User: The target is Polyketide cyclase / dehydrase and lipid transport, from Burkholderiales.

Target sequence: MELVKASGIAASTVIAVGPSKATDTVYHIHPTFNKLCIELNPHSQAVEILPALQSELRLHQIESRIYEAGTGGNNCEIWLHYVAYIEWAIPPFTNEYKTYLTTANLTLRNADGKVLSRSSYSLDPVYGMGKWSSMRSKIAPAVTAIVTGFEN

Starting minibinder: MSKYPIRLNKKDAKKLIDFLKSKGLKYEEDDDGNYSFSGLTEEEFEKYYDEAIGDSPEEIKDDEVYYLFFPYPDDDGIPVYAISGIYKDN

Modelled complex:
């Protein structure tokens, strides 16, 4: 029992655990910027994405403020729109349902509404790797992609 | 079943922040002005919220910045409580 579990699980776990990846990236050449406004999405299920977005943007030297939908237009040249989807499951070795991020769609727009860039995070449905990873680690590549245009 | 996120006006958000600071909890204020507090269980944070704010926080006016108060797990899965500002300017 112990031998079979140790040999198979250890090798598979090491190989399968990797960083999340951005998908479906679109990037249009545009001037650089150092600040943006995040539009609060009242229909998104994962409010904890907000501090994660702001922290990851700070790593790219972009400051941000969160605005209620329909406000802040006079002060904002660049907008970040997000949609976050969560699901429920019982984590291993627990007995309570917890939420986890399955998909996040990120879109940058200018004040005229023109899309500057777009990218996404999606949890791998087949392997489920990183299901319980932090919000920051899940979205970090997608934030990099919308800011720089580079997928890793 | 979930009461979060809780909306607080500026006065109540400051009251809660100052109260939690007075308890000597570990906290961070980031460069965006967000606060995060840790070091207690969810039940203990809810007790402190009730002591500082009570059951009926003040109403949010249409032209005010307001704040969201909500828990999230950190990278180690430990509960952290955030207070984040939501702006309204035209």
């Amino acid at each position: 029992m112990e031998l079979v579990k140790a040999s198979g699980i250890a090798a598979s776990t090491v190989i399968a655990v990797g960083p999340s990846k951005a998908t479906d990236t679109v990037y249009h050449i545009h001037p650089t910027f150092n600040k943006l406004c995040i539009e609060l999405n009242p229909h998104s299920q994962a409010v904890e994405i907000l501090p994660a977005l702001q922290s990851e943007l700070r790593l790219h030297q972009i400051e941000s403020r969160i605005y209620e939908a329909g406000t802040g237009g006079n002060n904002c040249e660049i907008w970040l729109h997000y949609v976050a989807y969560i699901e429920w499951a019982i984590p291993p070795f627990t007995n309570e349902y917890k939420t986890y991020l399955t998909t996040a769609n990120l879109t940058l727009r200018n004040a005229d509404g023109k899309v500057l860039s777009r990218s996404s995070y999606s949890l791998d449905p087949v392997y489920g790797m990183g299901k319980w990873s932090s919000m920051r680690s899940k979205i970090a590549p997608a934030v990099t992609a919308i800011v720089t245009g580079f997928e890793n | 079943m979930s009461k979060y996120p809780i909306r607080l006006n500026k006065k109540d958000a400051k009251k809660l922040i100052d109260f939690l600071k007075s308890k000597g909890l570990k906290y961070e204020e980031d460069d965006d002005g967000n606060y995060s507090f840790s070091g207690l269980t969810e039940e203990e944070f809810e007790k402190y919220y009730d002591e500082a704010i009570g059951d009926s926080p003040e109403e949010i006016k249409d032209d005010e910045v307001y704040y969201l108060f909500f828990p999230y797990p950190d990278d180690d899965g430990i509960p952290v409580y955030a207070i984040s500002g939501i702006y309204k300017d035209n």

Every structure and binding outcome here is predicted, not measured.

For the first round, say what the binder swap D32I does to the interaction.

Reply: It greatly loosens the predicted interaction. The binder's loop residue D32 lies against target Q54 and forms a salt bridge with R58. Isoleucine trades these for contact with target R65, and binder D31 loses its backbone hydrogen bond to R58. A purely nonpolar side chain probably suits this polar patch poorly.

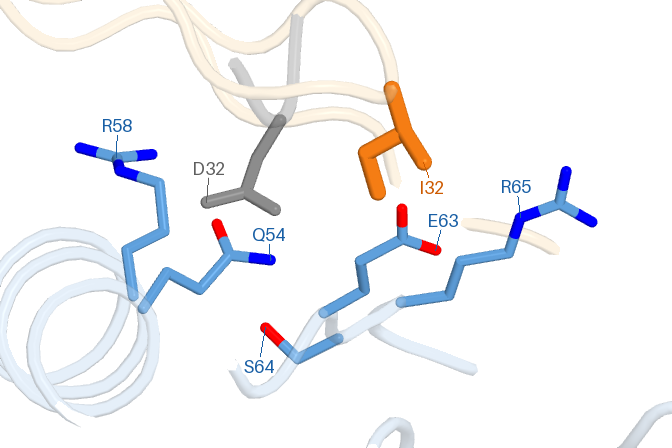
D32I, with the old side chain gray, the new one orange, and target Q54, R58, E63, S64 and R65 blue. In every panel, a dashed line is a polar contact in that particular model; the description keeps to bonds found in a majority of the models.

User: Would Y66F disrupt binding?

Reply: Yes, predicted binding weakens. Either ring on strand 4 meets target E68, but binder P5 leaves target V47, and binder D89 loses its backbone hydrogen bond to target G72. The local contacts don't explain why the hydroxyl matters.

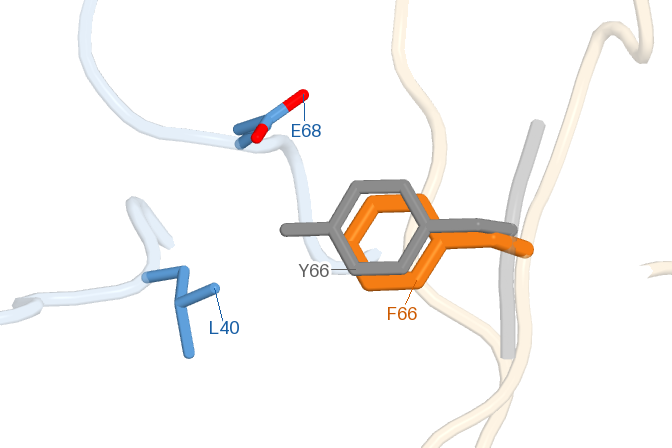
Y66F beside target L40 and E68.

User: Can you tell me whether F70V improves or worsens binding?

Reply: Neither; it looks neutral in the prediction, so the incumbent stays. On strand 4, valine still reaches target V47 and E48, though not P51. Binder D31 and D32 also rearrange their contacts. The full ring seems dispensable here.

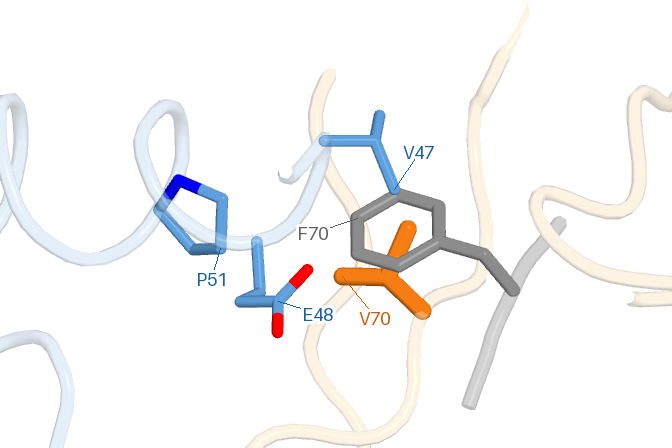
F70V with target V47, E48 and P51.

User: With L68E, is binding tightened or loosened?

Reply: Loosened sharply, by the look of the model. L68, on strand 4, grazes target L40, V47 and L50, and placing a charge beside these hydrophobic residues is probably costly. Binder P5 also loses target V47, and binder F70 loses target P51.

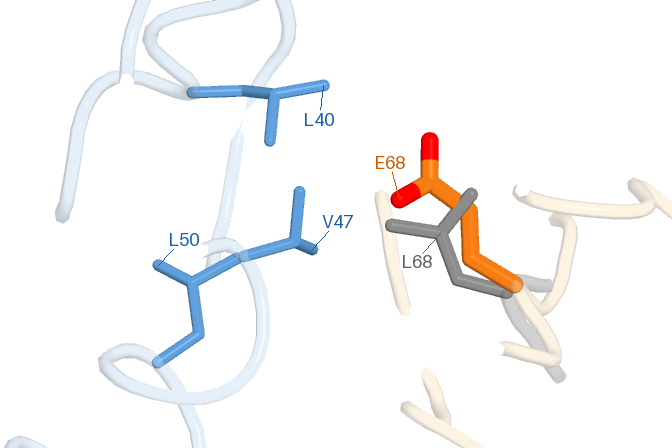
L68E near target L40, V47 and L50.

User: If I86Y/D89W were the only difference from the incumbent, would binding remain the same?

Reply: No, it is predicted to fall steeply. Position 86, on strand 5, switches from target I66 to R65, while the loop tryptophan loses D89's backbone bond to target G72 and finds no lasting partner. Binder Y87 also loses its backbone bond to target I66. Disturbed strand pairing may be responsible, through either swap or both.

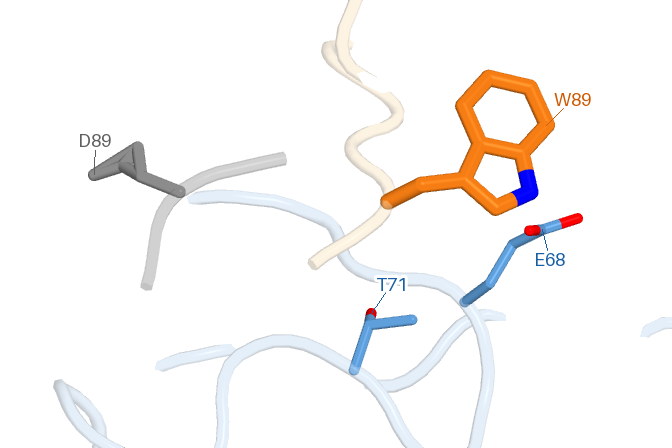
D89W near target E68 and T71, with the old binder laid onto the new pose.

User: What does D32N/F70L do to the interaction?

Reply: It loosens the modelled interaction. Uncharged asparagine gives up the salt bridge and only brushes target Q54 and R58. Leucine keeps none of F70's contacts, and binder Y66 and Y72 separate from target E68 and E48, respectively. Either swap could contribute.

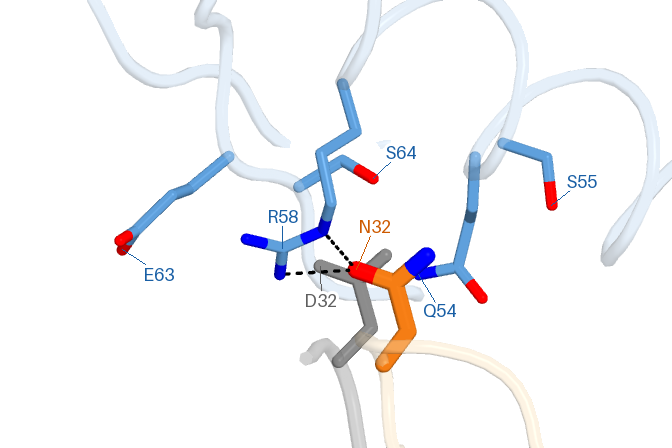
D32N among target Q54, S55, R58, E63 and S64.

User: Would Y87E/N90E disrupt binding?

Reply: Yes, binding is expected to weaken. Y87, on strand 5, rests against target R65 and Y67 and pairs its backbone with I66 and E68. Glutamate adds a salt bridge to R65 but loses the E68 pairing, apparently a poor trade. The binder's loop position 90 stays peripheral, though its share cannot be separated.

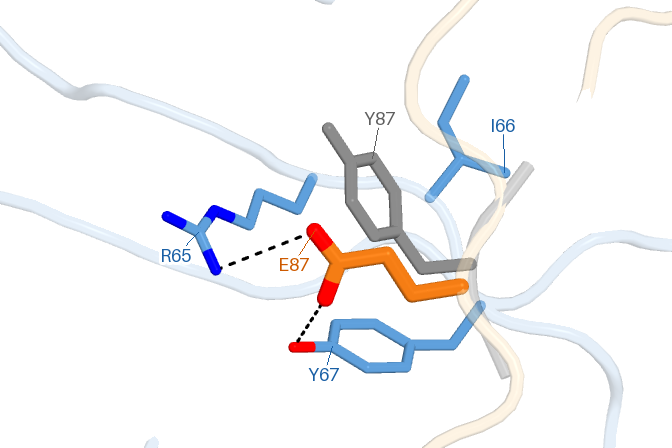
Y87E with target R65, I66 and Y67.

User: Does N34Y/Y66V improve or worsen binding?

Reply: It worsens predicted binding greatly. In the incumbent, N34 on strand 3 hydrogen-bonds to target Q54, and Y66 meets target E68. The variant cannot be placed reliably on the target, so there are no new contacts to interpret.

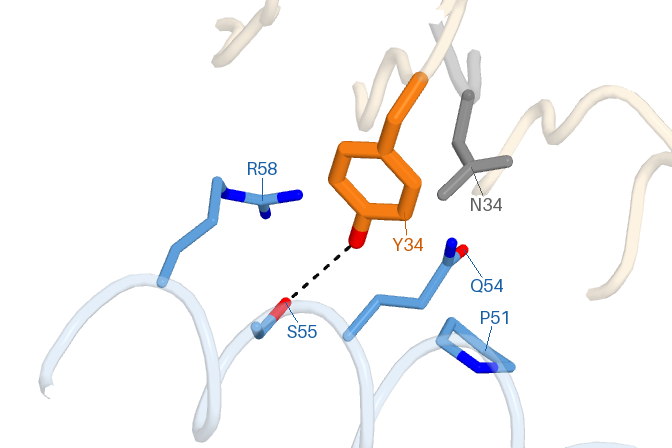
N34Y with target P51, Q54, S55 and R58.

User: With D32Y/A82V, is binding tightened or loosened?

Reply: Tightened, according to the prediction, and this becomes the incumbent. Y32 keeps contact with target Q54 and R58 and hydrogen-bonds to E63 and the S64 backbone, while binder D31 takes over the R58 salt bridge. Tyrosine may offer a polar reach that isoleucine and asparagine lack.

V82, on strand 5, has no stable target contact, but the pose shifts, bringing binder Y81 against target E48 and binder I83 against target V47. Neither swap can take sole credit.

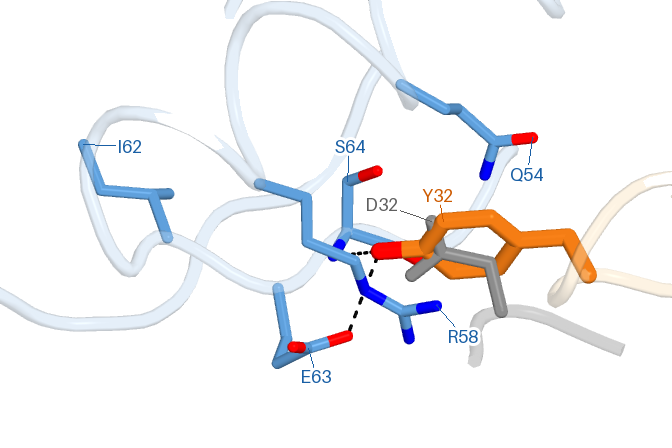
D32Y among target Q54, R58, I62, E63 and S64.

User: If I86E were the only difference from this incumbent, would binding remain the same?

Reply: No, computed binding drops sharply. Binder I86 sits against target I66 and E68, whereas the variant has no dependable placement. Glutamate plausibly sacrifices hydrophobic contact with I66 and repels E68.

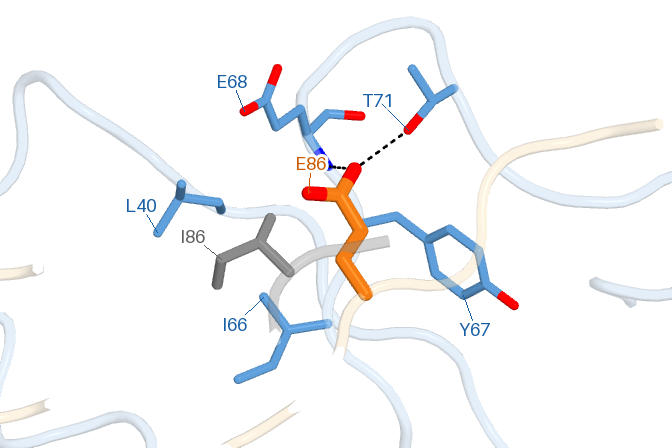
I86E with target L40, I66, Y67, E68 and T71.

User: Say what L68I/I83V does to the interaction.

Reply: It loosens it severely in the model. In the incumbent, L68 contacts target L40, and I83 on strand 5 nestles against target V47, L50 and P51. The variant's pose is too uncertain to read. Both swaps preserve hydrophobicity, so shape probably matters at one or both positions.

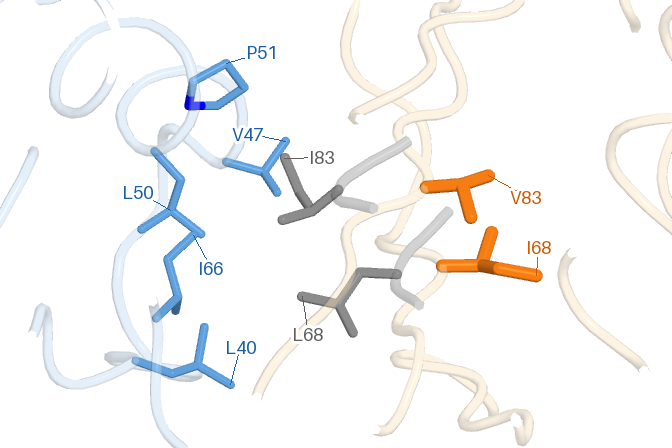
L68I/I83V with target L40, V47, L50, P51 and I66.

User: Would K26S/P73E disrupt binding?

Reply: Yes, modelled binding declines. Both positions lie in loops, and 26 has no persistent target contact before or after. Position 73 exchanges contact with target W88 for a salt bridge to K98. The pose shifts, binder Y32 loses its hold on target Q54, R58 and E63, and binder D31 approaches the like-charged E63. Those costs may outweigh the bridge.

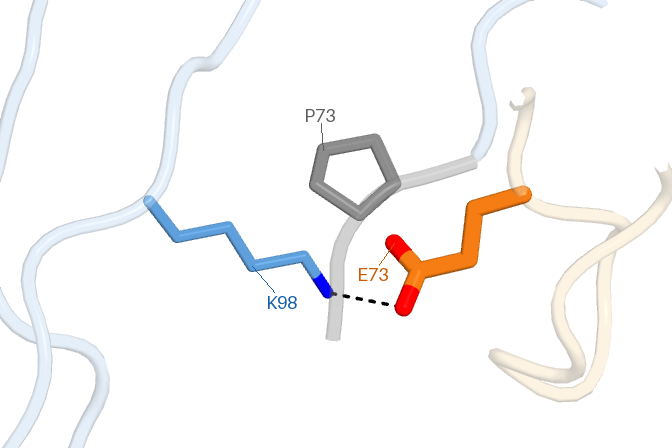
P73E and target K98, with the old binder laid onto the new pose.

User: Can you tell me whether G85L improves or worsens binding?

Reply: It improves predicted binding and joins the incumbent. Like glycine, leucine at this strand 5 position only skims target I66, so the benefit looks indirect. The pose shifts, and binder Y67 gains contact with target L40 and a hydrogen bond to E68, although some other contacts lapse. Leucine may steady the strand better than flexible glycine.

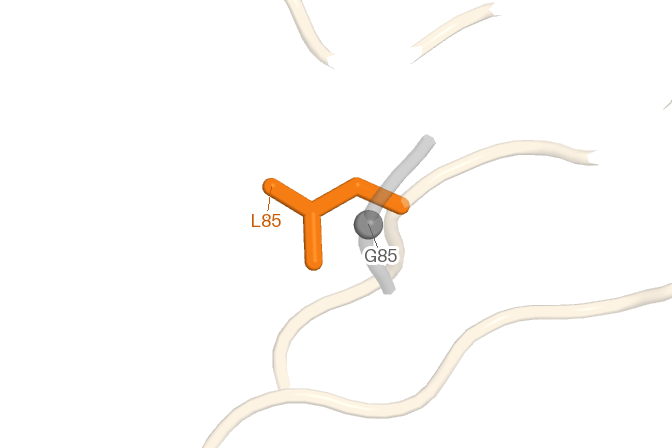
G85L, with no target residue close enough to be drawn.

User: With Y87D/N90T, is binding tightened or loosened?

Reply: Loosened greatly, going by the prediction. Binder D87 keeps the backbone pairing and the contact with target Y67, replacing the ring's packing against target R65 with a salt bridge. Binder T90 settles against target Y67 and G73. Losing the ring may hurt, but the contacts don't explain so large a drop.

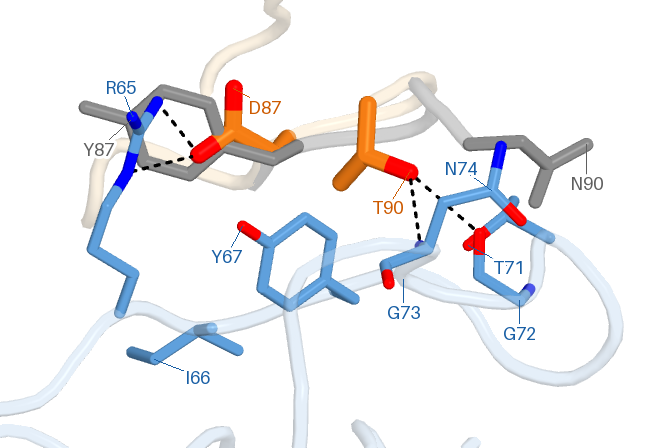
Y87D/N90T with target R65, I66, Y67 and the T71 to N74 stretch.

User: If V65L were the only difference from the incumbent, would binding remain the same?

Reply: No, it is predicted to increase, and the swap is kept. The binder's loop residue V65 grazes target E68, while leucine makes no consistent contact. The pose shifts, so binder P5 meets target V47 and binder E28 meets target E2 and L3, although binder Y32 loses hydrogen bonds to target R58 and E63. How leucine brings this about is unclear.

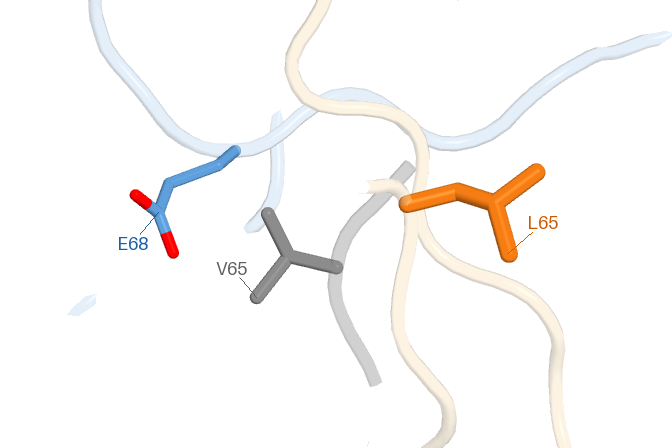
V65L near target E68.

User: Which design is best overall?

Reply: The incumbent carrying D32Y/V65L/A82V/G85L. It is predicted to bind far better than the start, with a confidently modelled interface.

Its sequence: MSKYPIRLNKKDAKKLIDFLKSKGLKYEEDDYGNYSFSGLTEEEFEKYYDEAIGDSPEEIKDDELYYLFFPYPDDDGIPVYVISLIYKDN

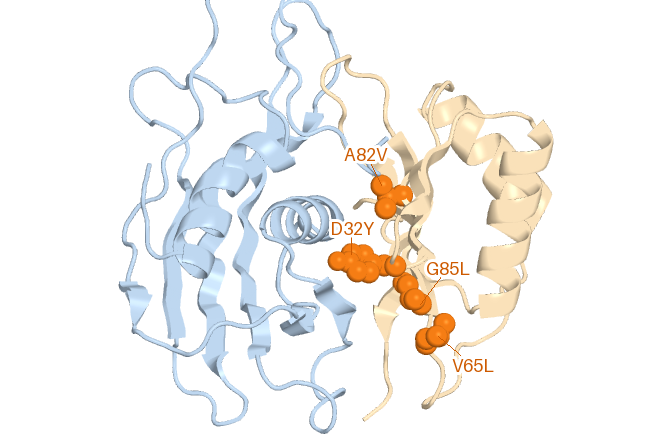
The final complex, with the target pale blue, the binder pale orange, and the D32Y/V65L/A82V/G85L side chains as orange spheres.

User: What does this target want from a binder?

Reply: The predictions favor a strand that pairs with the backbone of target I66 and E68, with isoleucine at binder position 86 and tyrosine at 87, the latter against target R65 and Y67. They also favor hydrophobic cover for target L40, V47 and P51. In the final design this comes from binder residues including L68, F70 and V82, with valine tolerated at 70 in the starting design.

Around target Q54, R58 and E63, the favored binder arrangement is polar: an acidic D31, a hydrogen-bonding N34 and tyrosine at 32. Binder Y66 is preferred over phenylalanine and ends up hydrogen-bonded to target E68. Leucines at binder positions 65 and 85 seem to help indirectly.

The predictions argue against glutamate at binder positions 68 or 86 and isoleucine at 32. On the weaker evidence of paired swaps, they also discourage acids at 87 and reshaping L68 and I83 together. A new salt bridge appears to be poor compensation for lost packing or backbone pairing.